The target was a DUF3263 domain-containing protein from Corynebacterium.

Target sequence: MDDDQAEADAADGGIVFDDAALLAFEKAHPRPSGKKDDLIRERGLTPVSYYQRLNKLIDTAWAREKYPVMLAQLERLRKI

Starting nanobody, numbered sequentially along the chain: EVQLVESGGGLVQAGGSLRLSCVASGITLSKYFVAWYRQPPGNERDWVATIYGGLPYYADSVKGRFTVSRDNAKNTLYLQMNSLEPEDTATYYCWDGYRSIWGQGTLVTVSS

Predicted starting complex, target first:
Amino acid sequence: MDDDQAEADAADGGIVFDDAALLAFEKAHPRPSGKKDDLIRERGLTPVSYYQRLNKLIDTAWAREKYPVMLAQLERLRKI
Amino acid sequence: EVQLVESGGGLVQAGGSLRLSCVASGITLSKYFVAWYRQPPGNERDWVATIYGGLPYYADSVKGRFTVSRDNAKNTLYLQMNSLEPEDTATYYCWDGYRSIWGQGTLVTVSS
Repeated sequence: MDDDQAEADAADGGIVFDDAALLAFEKAHPRPSGKKDDLIRERGLTPVSYYQRLNKLIDTAWAREKYPVMLAQLERLRKI
Repeated sequence: EVQLVESGGGLVQAGGSLRLSCVASGITLSKYFVAWYRQPPGNERDWVATIYGGLPYYADSVKGRFTVSRDNAKNTLYLQMNSLEPEDTATYYCWDGYRSIWGQGTLVTVSS
């Protein structure tokens, strides 16, 4: 009812779909599909924003340490 | 200048075929997430087909009718659309998820 949401932190930094959860989700659902997009939306992202965030995570050291095989494969896709 | 340019849209009868092209200039199309989306009149943009990890993937509504492909020598992403139906009517957009850029779209109208 109130517009406190606009000034309240975008405290989506909670545990719902942080960067670690996003990487775990990509590991569990590696293949694009309508169902994957629906699951992404249920977690509060658009599919476009999901792939944008994943792209940024590819460059991070902690993600490469946690998911070395998946991140190495994703990193290679950007090189053409 | 960096851009994606779609072409090949037009008016076609139901049951017909069209081939859309998305030509990248100023950059090389990545192999990350390169996709076709479409926006039907009065509706939101929907995913159609993607090349991801070098492999093609499709929305259920277009499987078996549409084929996404790329030609690296021409820096072009294609969408071959067969057995077109009126519900395929939309503006079709190309998106490169690595660069996060969109094309301006090409209109496809399928008449019954």

All structures and outcomes here came from comparing computed models, not from measurement.

## Design 1: positions 33 and 98

The mutations p.Phe33Asn/p.Tyr98Arg left the binder's predicted hold far looser than that of the starting nanobody, which remained the working design. In CDR1, Phe33 had rested against target Pro32 and Tyr51. In CDR3, Tyr98 had touched target Arg78 and hydrogen-bonded through its backbone to target Asn55. The variant could not be placed reliably, and either lost ring might have been responsible.

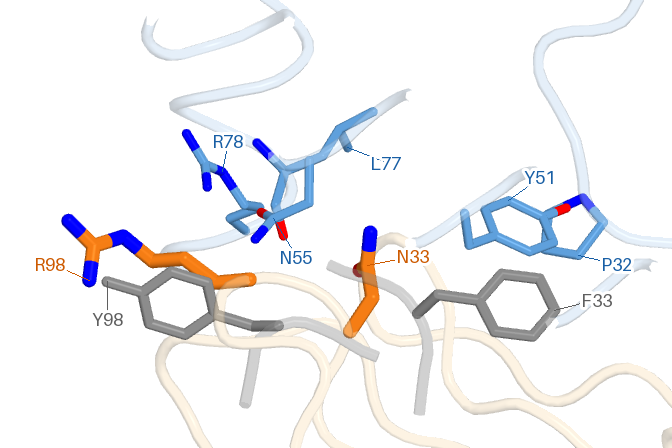
The p.Phe33Asn/p.Tyr98Arg sites, with old side chains gray, new ones orange, and target Pro32, Tyr51, Asn55 and Arg78 blue. The close-ups each come from a single predicted structure, whose polar contacts are dashed; the text goes by what most predictions agree on, which may be fewer bonds.

## Design 2: position 53

According to the model, p.Gly53Met had little effect on binding, and it was not kept. This CDR2 glycine had only grazed target Leu77, whereas methionine lay against both Leu74 and Leu77. Binder Ser100 gained packing against target Gln52, but binder Lys31 lost its backbone hydrogen bond to target Leu77, so gains and losses may have cancelled.

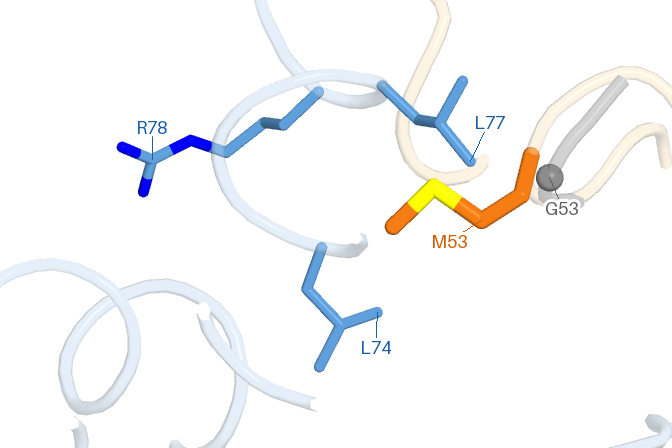
The p.Gly53Met site with target Leu74, Leu77 and Arg78.

## Design 3: positions 32 and 33

The pair p.Tyr32Phe/p.Phe33Tyr made the nanobody a worse predicted binder and was dropped. Binder Tyr32 had hydrogen-bonded to the target backbone at Tyr51 and Asn55. Phenylalanine kept the packing against target Leu54, Asn55 and Ile58 but had no hydroxyl for those bonds, a plausible cost. Next door, binder Tyr33 touched target Tyr51 but no longer Pro32.

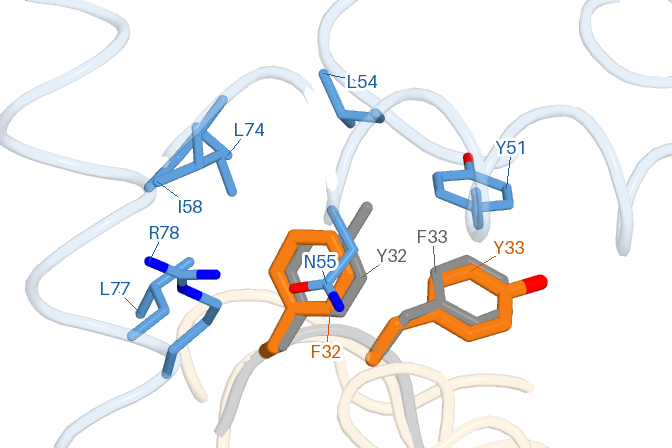
The p.Tyr32Phe/p.Phe33Tyr sites with target Tyr51, Leu54, Asn55 and Ile58.

## Design 4: positions 31 and 52

With p.Lys31Asn/p.Tyr52Arg, the nanobody was predicted to be a poorer binder than the working design. Binder Asn31 hydrogen-bonded to the backbone of target Lys79, where lysine had bonded to Leu77. In CDR2, Tyr52 had hydrogen-bonded to target Glu26 and contacted Pro32, Tyr51 and Leu74. Arginine formed a salt bridge with Glu26 but lost the latter two contacts and approached target Lys36, whose like charge may have offset the bridge.

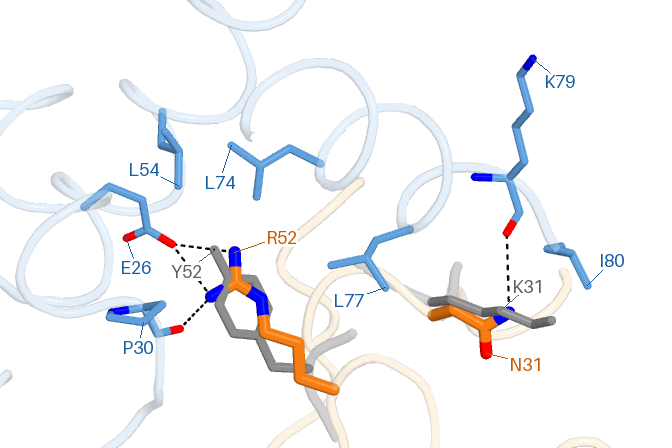
The p.Lys31Asn/p.Tyr52Arg sites with target Glu26, Pro30, Leu74, Leu77 and Lys79.

## Design 5: positions 31 and 100

What p.Lys31Pro/p.Ser100Tyr did to predicted binding was reduce it sharply. Binder Lys31 had bonded backbone to backbone with target Leu77, and Ser100 in CDR3 had hydrogen-bonded to target Gln52. Proline constrains the backbone and tyrosine needs far more room than serine, but with no trustworthy complex to inspect, both explanations remained conjecture.

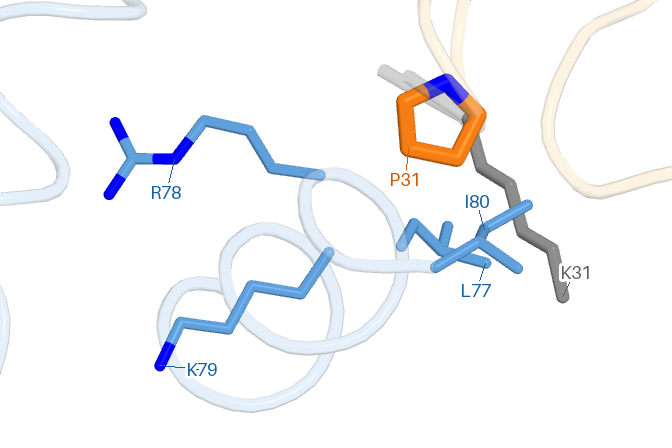
The p.Lys31Pro site with target Leu77, Arg78, Lys79 and Ile80.

## Design 6: positions 33 and 100

After p.Phe33Asp/p.Ser100His, the nanobody was expected to bind far more loosely, and its position on the target became uncertain. Aspartate put a charge where a ring had met target Pro32 and Tyr51, probably a poor match for that largely nonpolar surface. Histidine may also have disturbed the bond to target Gln52.

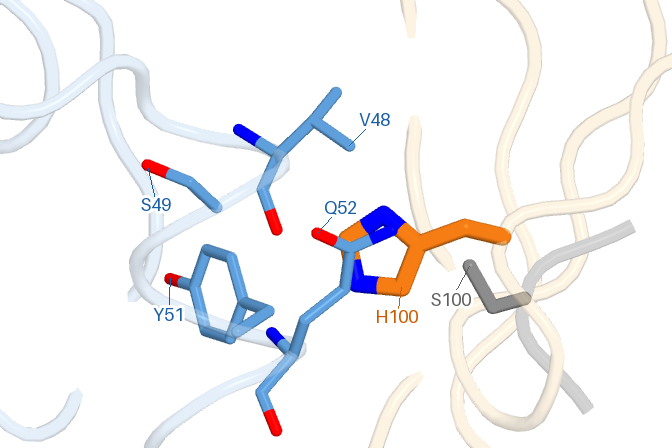
The p.Ser100His mutation laid onto the earlier pose, with target Val48, Ser49, Tyr51 and Gln52.

## Design 7: positions 30 and 57

The mutations p.Ser30Gly/p.Tyr57Val left the modelled grip much weaker, with no convincing docking. Binder Ser30 had scarcely reached target Leu77, while Tyr57 in CDR2 had lain against target Arg31 and Pro32. Valine may have been too short to cover that target loop, and glycine may have made CDR1 too flexible.

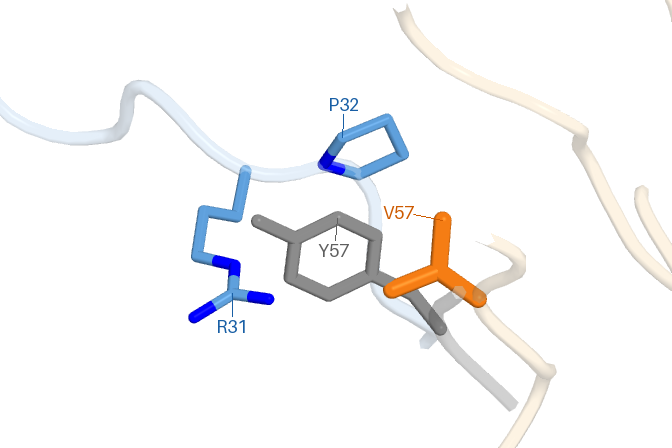
The p.Tyr57Val site with target Arg31 and Pro32.

## Design 8: position 30

By the model's account, p.Ser30Leu alone greatly diminished binding. No dependable complex emerged, which the serine's marginal contact with target Leu77 did not explain. Perhaps a small polar residue here helped shape CDR1.

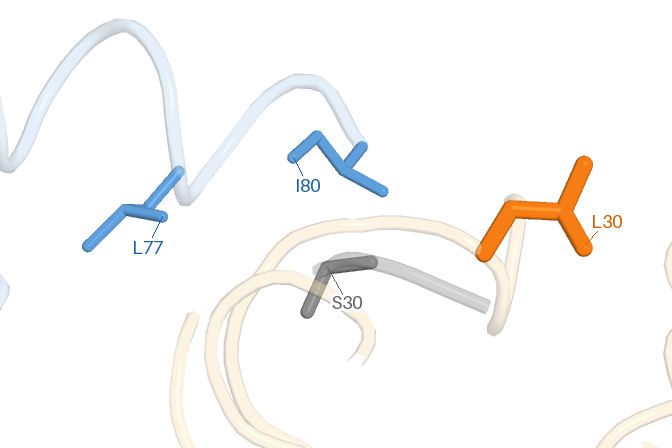
The p.Ser30Leu site with target Leu77 and Ile80.

## Design 9: positions 31 and 33

The pair p.Lys31Asp/p.Phe33Tyr made the nanobody bind better in the prediction, and this became the working design. Binder Asp31 preserved the backbone bond and packing with target Leu77, while binder Tyr33 kept target Tyr51 and gave up Pro32. Elsewhere, framework Trp47 gained contact with target Gly34, and binder Ser100 settled against target Gln52.

Aspartate might have suited the nearby target Arg78 and Lys79 better than lysine did, although no salt bridge appeared and neither mutation was tried alone. Since Tyr33 was acceptable here, p.Tyr32Phe became the likelier culprit in design 3.

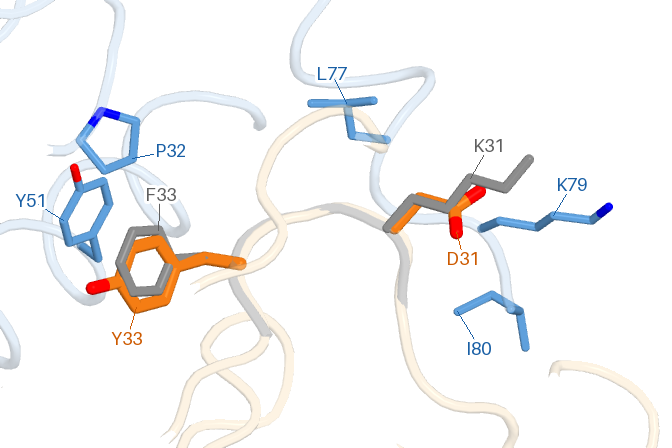
The p.Lys31Asp/p.Phe33Tyr sites with target Pro32, Tyr51, Leu77 and Lys79.

## Design 10: positions 31 and 100

Carrying p.Asp31Glu/p.Ser100Thr, the nanobody was a far poorer predicted binder than the new working design. Binder Glu31 touched target Ile80 but lost both the backbone bond and the packing with Leu77. Binder Thr100 stayed against target Gln52 without hydrogen-bonding to it. Each mutation added just one carbon, suggesting that at least one site depended on precise geometry.

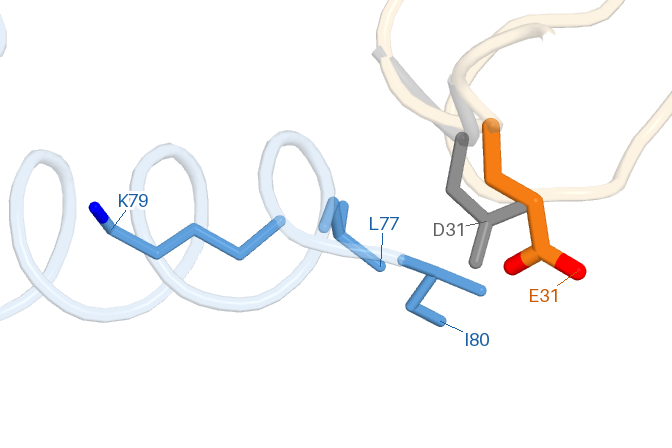
The p.Asp31Glu site with target Leu77, Lys79 and Ile80.

## Design 11: positions 32 and 100

The effect of p.Tyr32Val/p.Ser100Gly was a large fall in computed binding, with no credible arrangement of the two proteins. Valine presumably could not reach across target Leu54, Asn55 and Leu77 as binder Tyr32 had. Both mutations also removed hydroxyls, one bonded to the target backbone and the other to target Gln52.

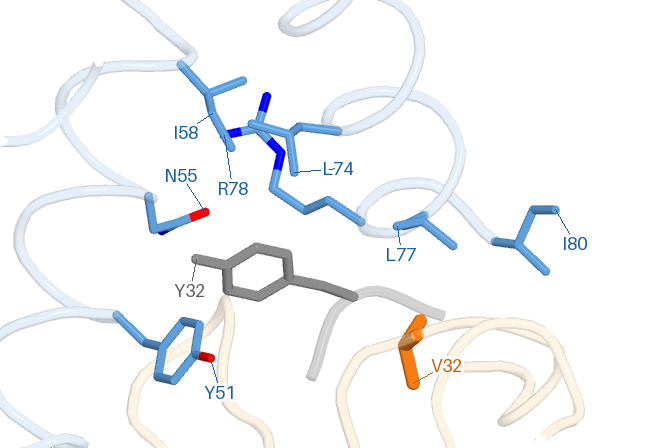
The p.Tyr32Val site with target Tyr51, Asn55, Ile58 and Leu77.

## Design 12: positions 97 and 98

After p.Gly97Phe/p.Tyr98Glu, the nanobody was predicted to bind much more loosely and lacked a well-defined placement. In CDR3, Gly97 had just brushed target Asn55, while Tyr98 had bonded to that residue through its backbone and leaned on target Arg78 and Ile80. A ring replacing glycine could have displaced the loop, or glutamate could have failed to supply the tyrosine's packing.

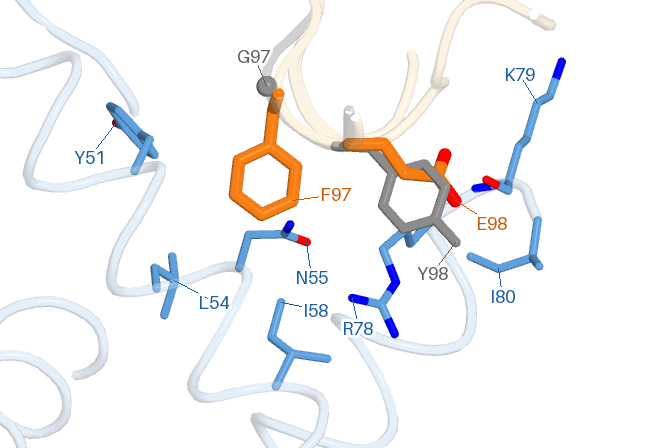
The p.Gly97Phe/p.Tyr98Glu sites with target Asn55, Ile58, Arg78 and Ile80.

## Design 13: positions 32 and 98

The mutations p.Tyr32Asn/p.Tyr98Glu left the computed hold far looser, again without an interpretable complex. Asparagine can hydrogen-bond, but it was probably too short to follow binder Tyr32 to the backbone of target Tyr51 and Asn55. Any attraction between binder Glu98 and target Arg78 apparently did not make up for losing both rings.

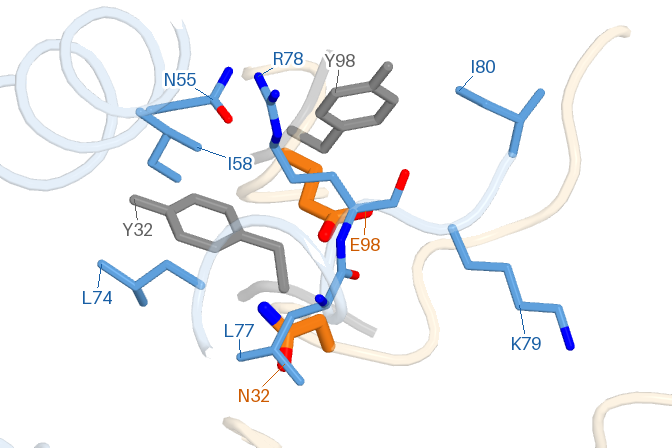
The p.Tyr32Asn/p.Tyr98Glu mutations laid onto the earlier pose, with target Asn55, Ile58, Leu77 and Arg78.

## Design 14: positions 32 and 52

The model indicated that p.Tyr32Thr/p.Tyr52Asn severely diminished binding, and it gave no reliable binding mode. Each binder tyrosine had combined packing with hydrogen bonding, Tyr32 to the target backbone and Tyr52 to target Glu26. Smaller polar residues probably could not do both jobs, though the pair did not reveal which loss mattered more.

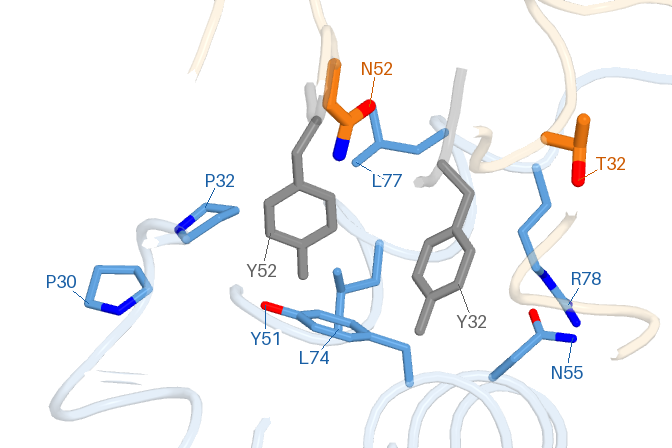
The p.Tyr32Thr/p.Tyr52Asn mutations laid onto the earlier pose, with target Pro32, Tyr51, Asn55 and Leu74.

## Design 15: position 100

On its own, p.Ser100Leu made predicted binding far worse. Leucine still touched target Gln52 but could not hydrogen-bond to it, and binder Tyr98 lost its backbone bond to target Asn55. The serine therefore seemed to help position CDR3, consistent with the large losses in every paired design that replaced it.

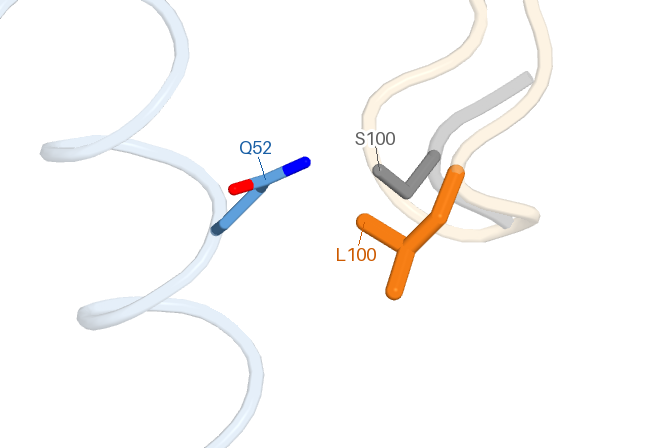
The p.Ser100Leu site with target Gln52.

## Design 16: positions 52 and 99

With p.Tyr52Arg/p.Arg99Trp, the nanobody was modelled as a poorer binder than the working design. In CDR3, Trp99 rested on target Ile80, which arginine had hardly reached. Binder Arg52 behaved as in design 4, pairing with target Glu26 and bonding to the Pro30 backbone while sitting near target Lys36. The repeated loss cast suspicion on Arg52, although it was never isolated.

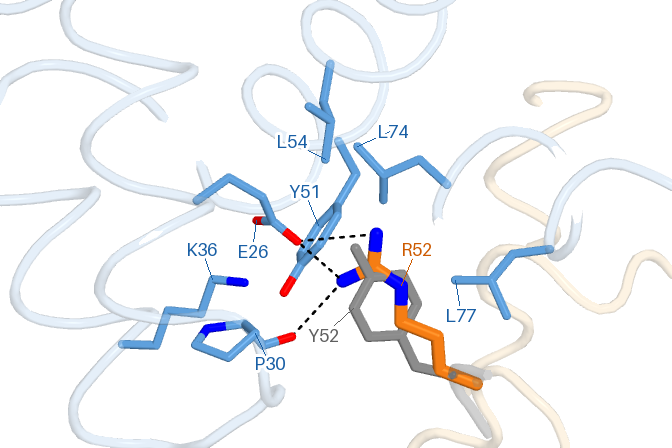
The p.Tyr52Arg site with target Glu26, Pro30, Lys36 and Tyr51.

## Design 17: position 98

What p.Tyr98Arg did to predicted binding was improve it, so it joined Asp31 and Tyr33 in the working design. Arginine kept the backbone bond to target Asn55 and the contact with Arg78 but gave up Ile80, while binder Ser30 gained contact with target Arg78.

These contacts did not readily explain the gain, particularly with two arginines side by side; a small adjustment of the loops was one possibility. The result also pointed to p.Phe33Asn as the problem in design 1, albeit in a different background.

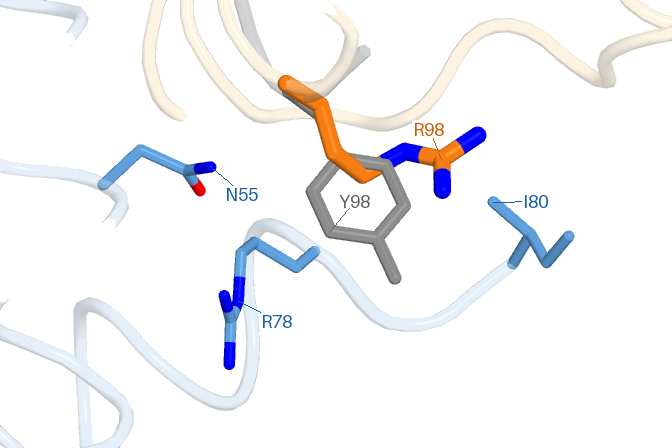
The p.Tyr98Arg site with target Asn55, Arg78 and Ile80.

## Design 18: positions 32 and 98

After p.Tyr32Trp/p.Arg98Ser, expected binding was far weaker than in the updated working design. Binder Trp32 packed broadly but lacked tyrosine's hydrogen bonds to the backbone of target Tyr51 and Asn55. Binder Ser98 retained its backbone bond, yet both it and Ser30 lost touch with target Arg78. Either mutation could have accounted for the drop.

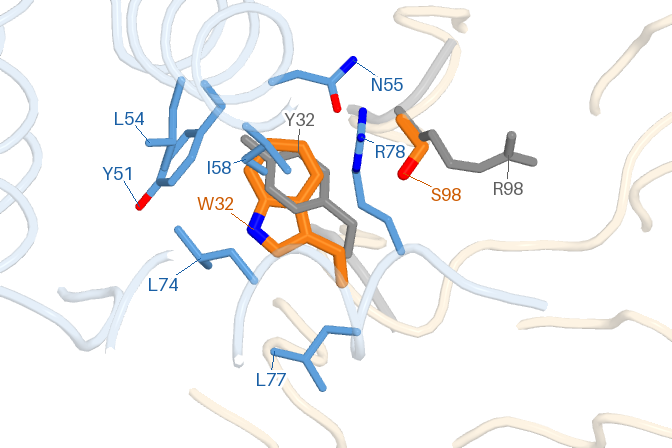
The p.Tyr32Trp/p.Arg98Ser sites with target Tyr51, Leu54, Asn55 and Arg78.

## Design 19: positions 31 and 57

The mutations p.Asp31Ser/p.Tyr57Phe left the predicted hold looser and were not kept. Binder Ser31 maintained the contacts with target Leu77, and binder Phe57 those with target Arg31 and Pro32. Only the packing of binder Tyr32 against target Leu77 disappeared, so the contacts explained little. The missing charge or hydroxyl may have mattered indirectly.

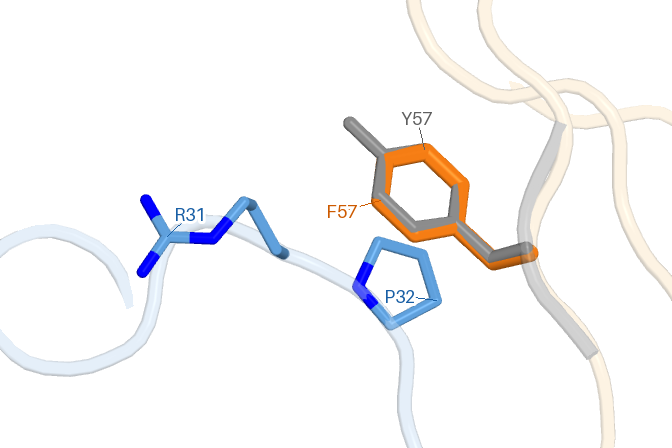
The p.Tyr57Phe site with target Arg31 and Pro32.

## What the target wanted from a binder

The best overall was design 17, carrying p.Lys31Asp/p.Phe33Tyr/p.Tyr98Arg. It had a confidently modelled interface and was predicted to bind far better than the starting nanobody.

Final sequence: EVQLVESGGGLVQAGGSLRLSCVASGITLSDYYVAWYRQPPGNERDWVATIYGGLPYYADSVKGRFTVSRDNAKNTLYLQMNSLEPEDTATYYCWDGRRSIWGQGTLVTVSS

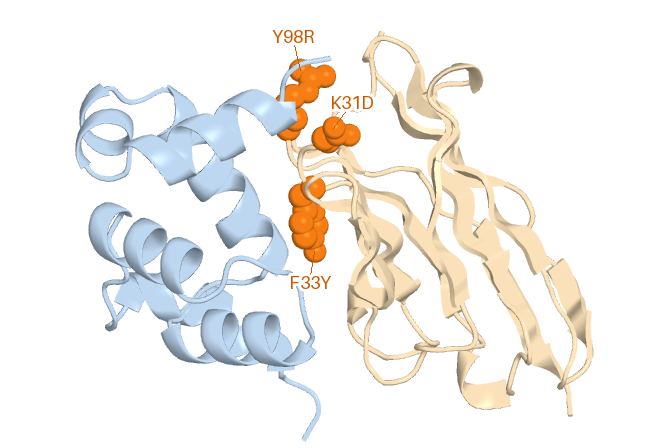
The whole final complex, with the target pale blue, the binder pale orange and the side chains that differ from the start as orange spheres.

The predictions favored an aromatic core across CDR1 and CDR2. Binder position 32 appeared to need tyrosine, whose ring lay against target Leu54, Asn55 and Ile58 while its hydroxyl reached the helix backbone. Tyrosine was also preferred at binder position 52, bonding to target Glu26, with rings at 33 and 57 covering target Tyr51, Pro32 and Arg31. These preferences were inferred from paired mutations. Binder Tyr37, Trp95 and Trp102 around target Val48, and binder Trp47 near target Pro32, extended the interface but were never varied.

Around that core, the models favored serine at binder positions 30 and 100, the latter bonded to target Gln52. They also favored aspartate at 31 and arginine at 98, with their backbone bonds to target Leu77 and Asn55 intact. They argued against leucine at binder position 30 or 100 and, less directly, against small or charged replacements for the core rings. Extra packing or a new salt bridge brought no predicted benefit in designs that gave up existing hydrogen bonds or aromatic contacts.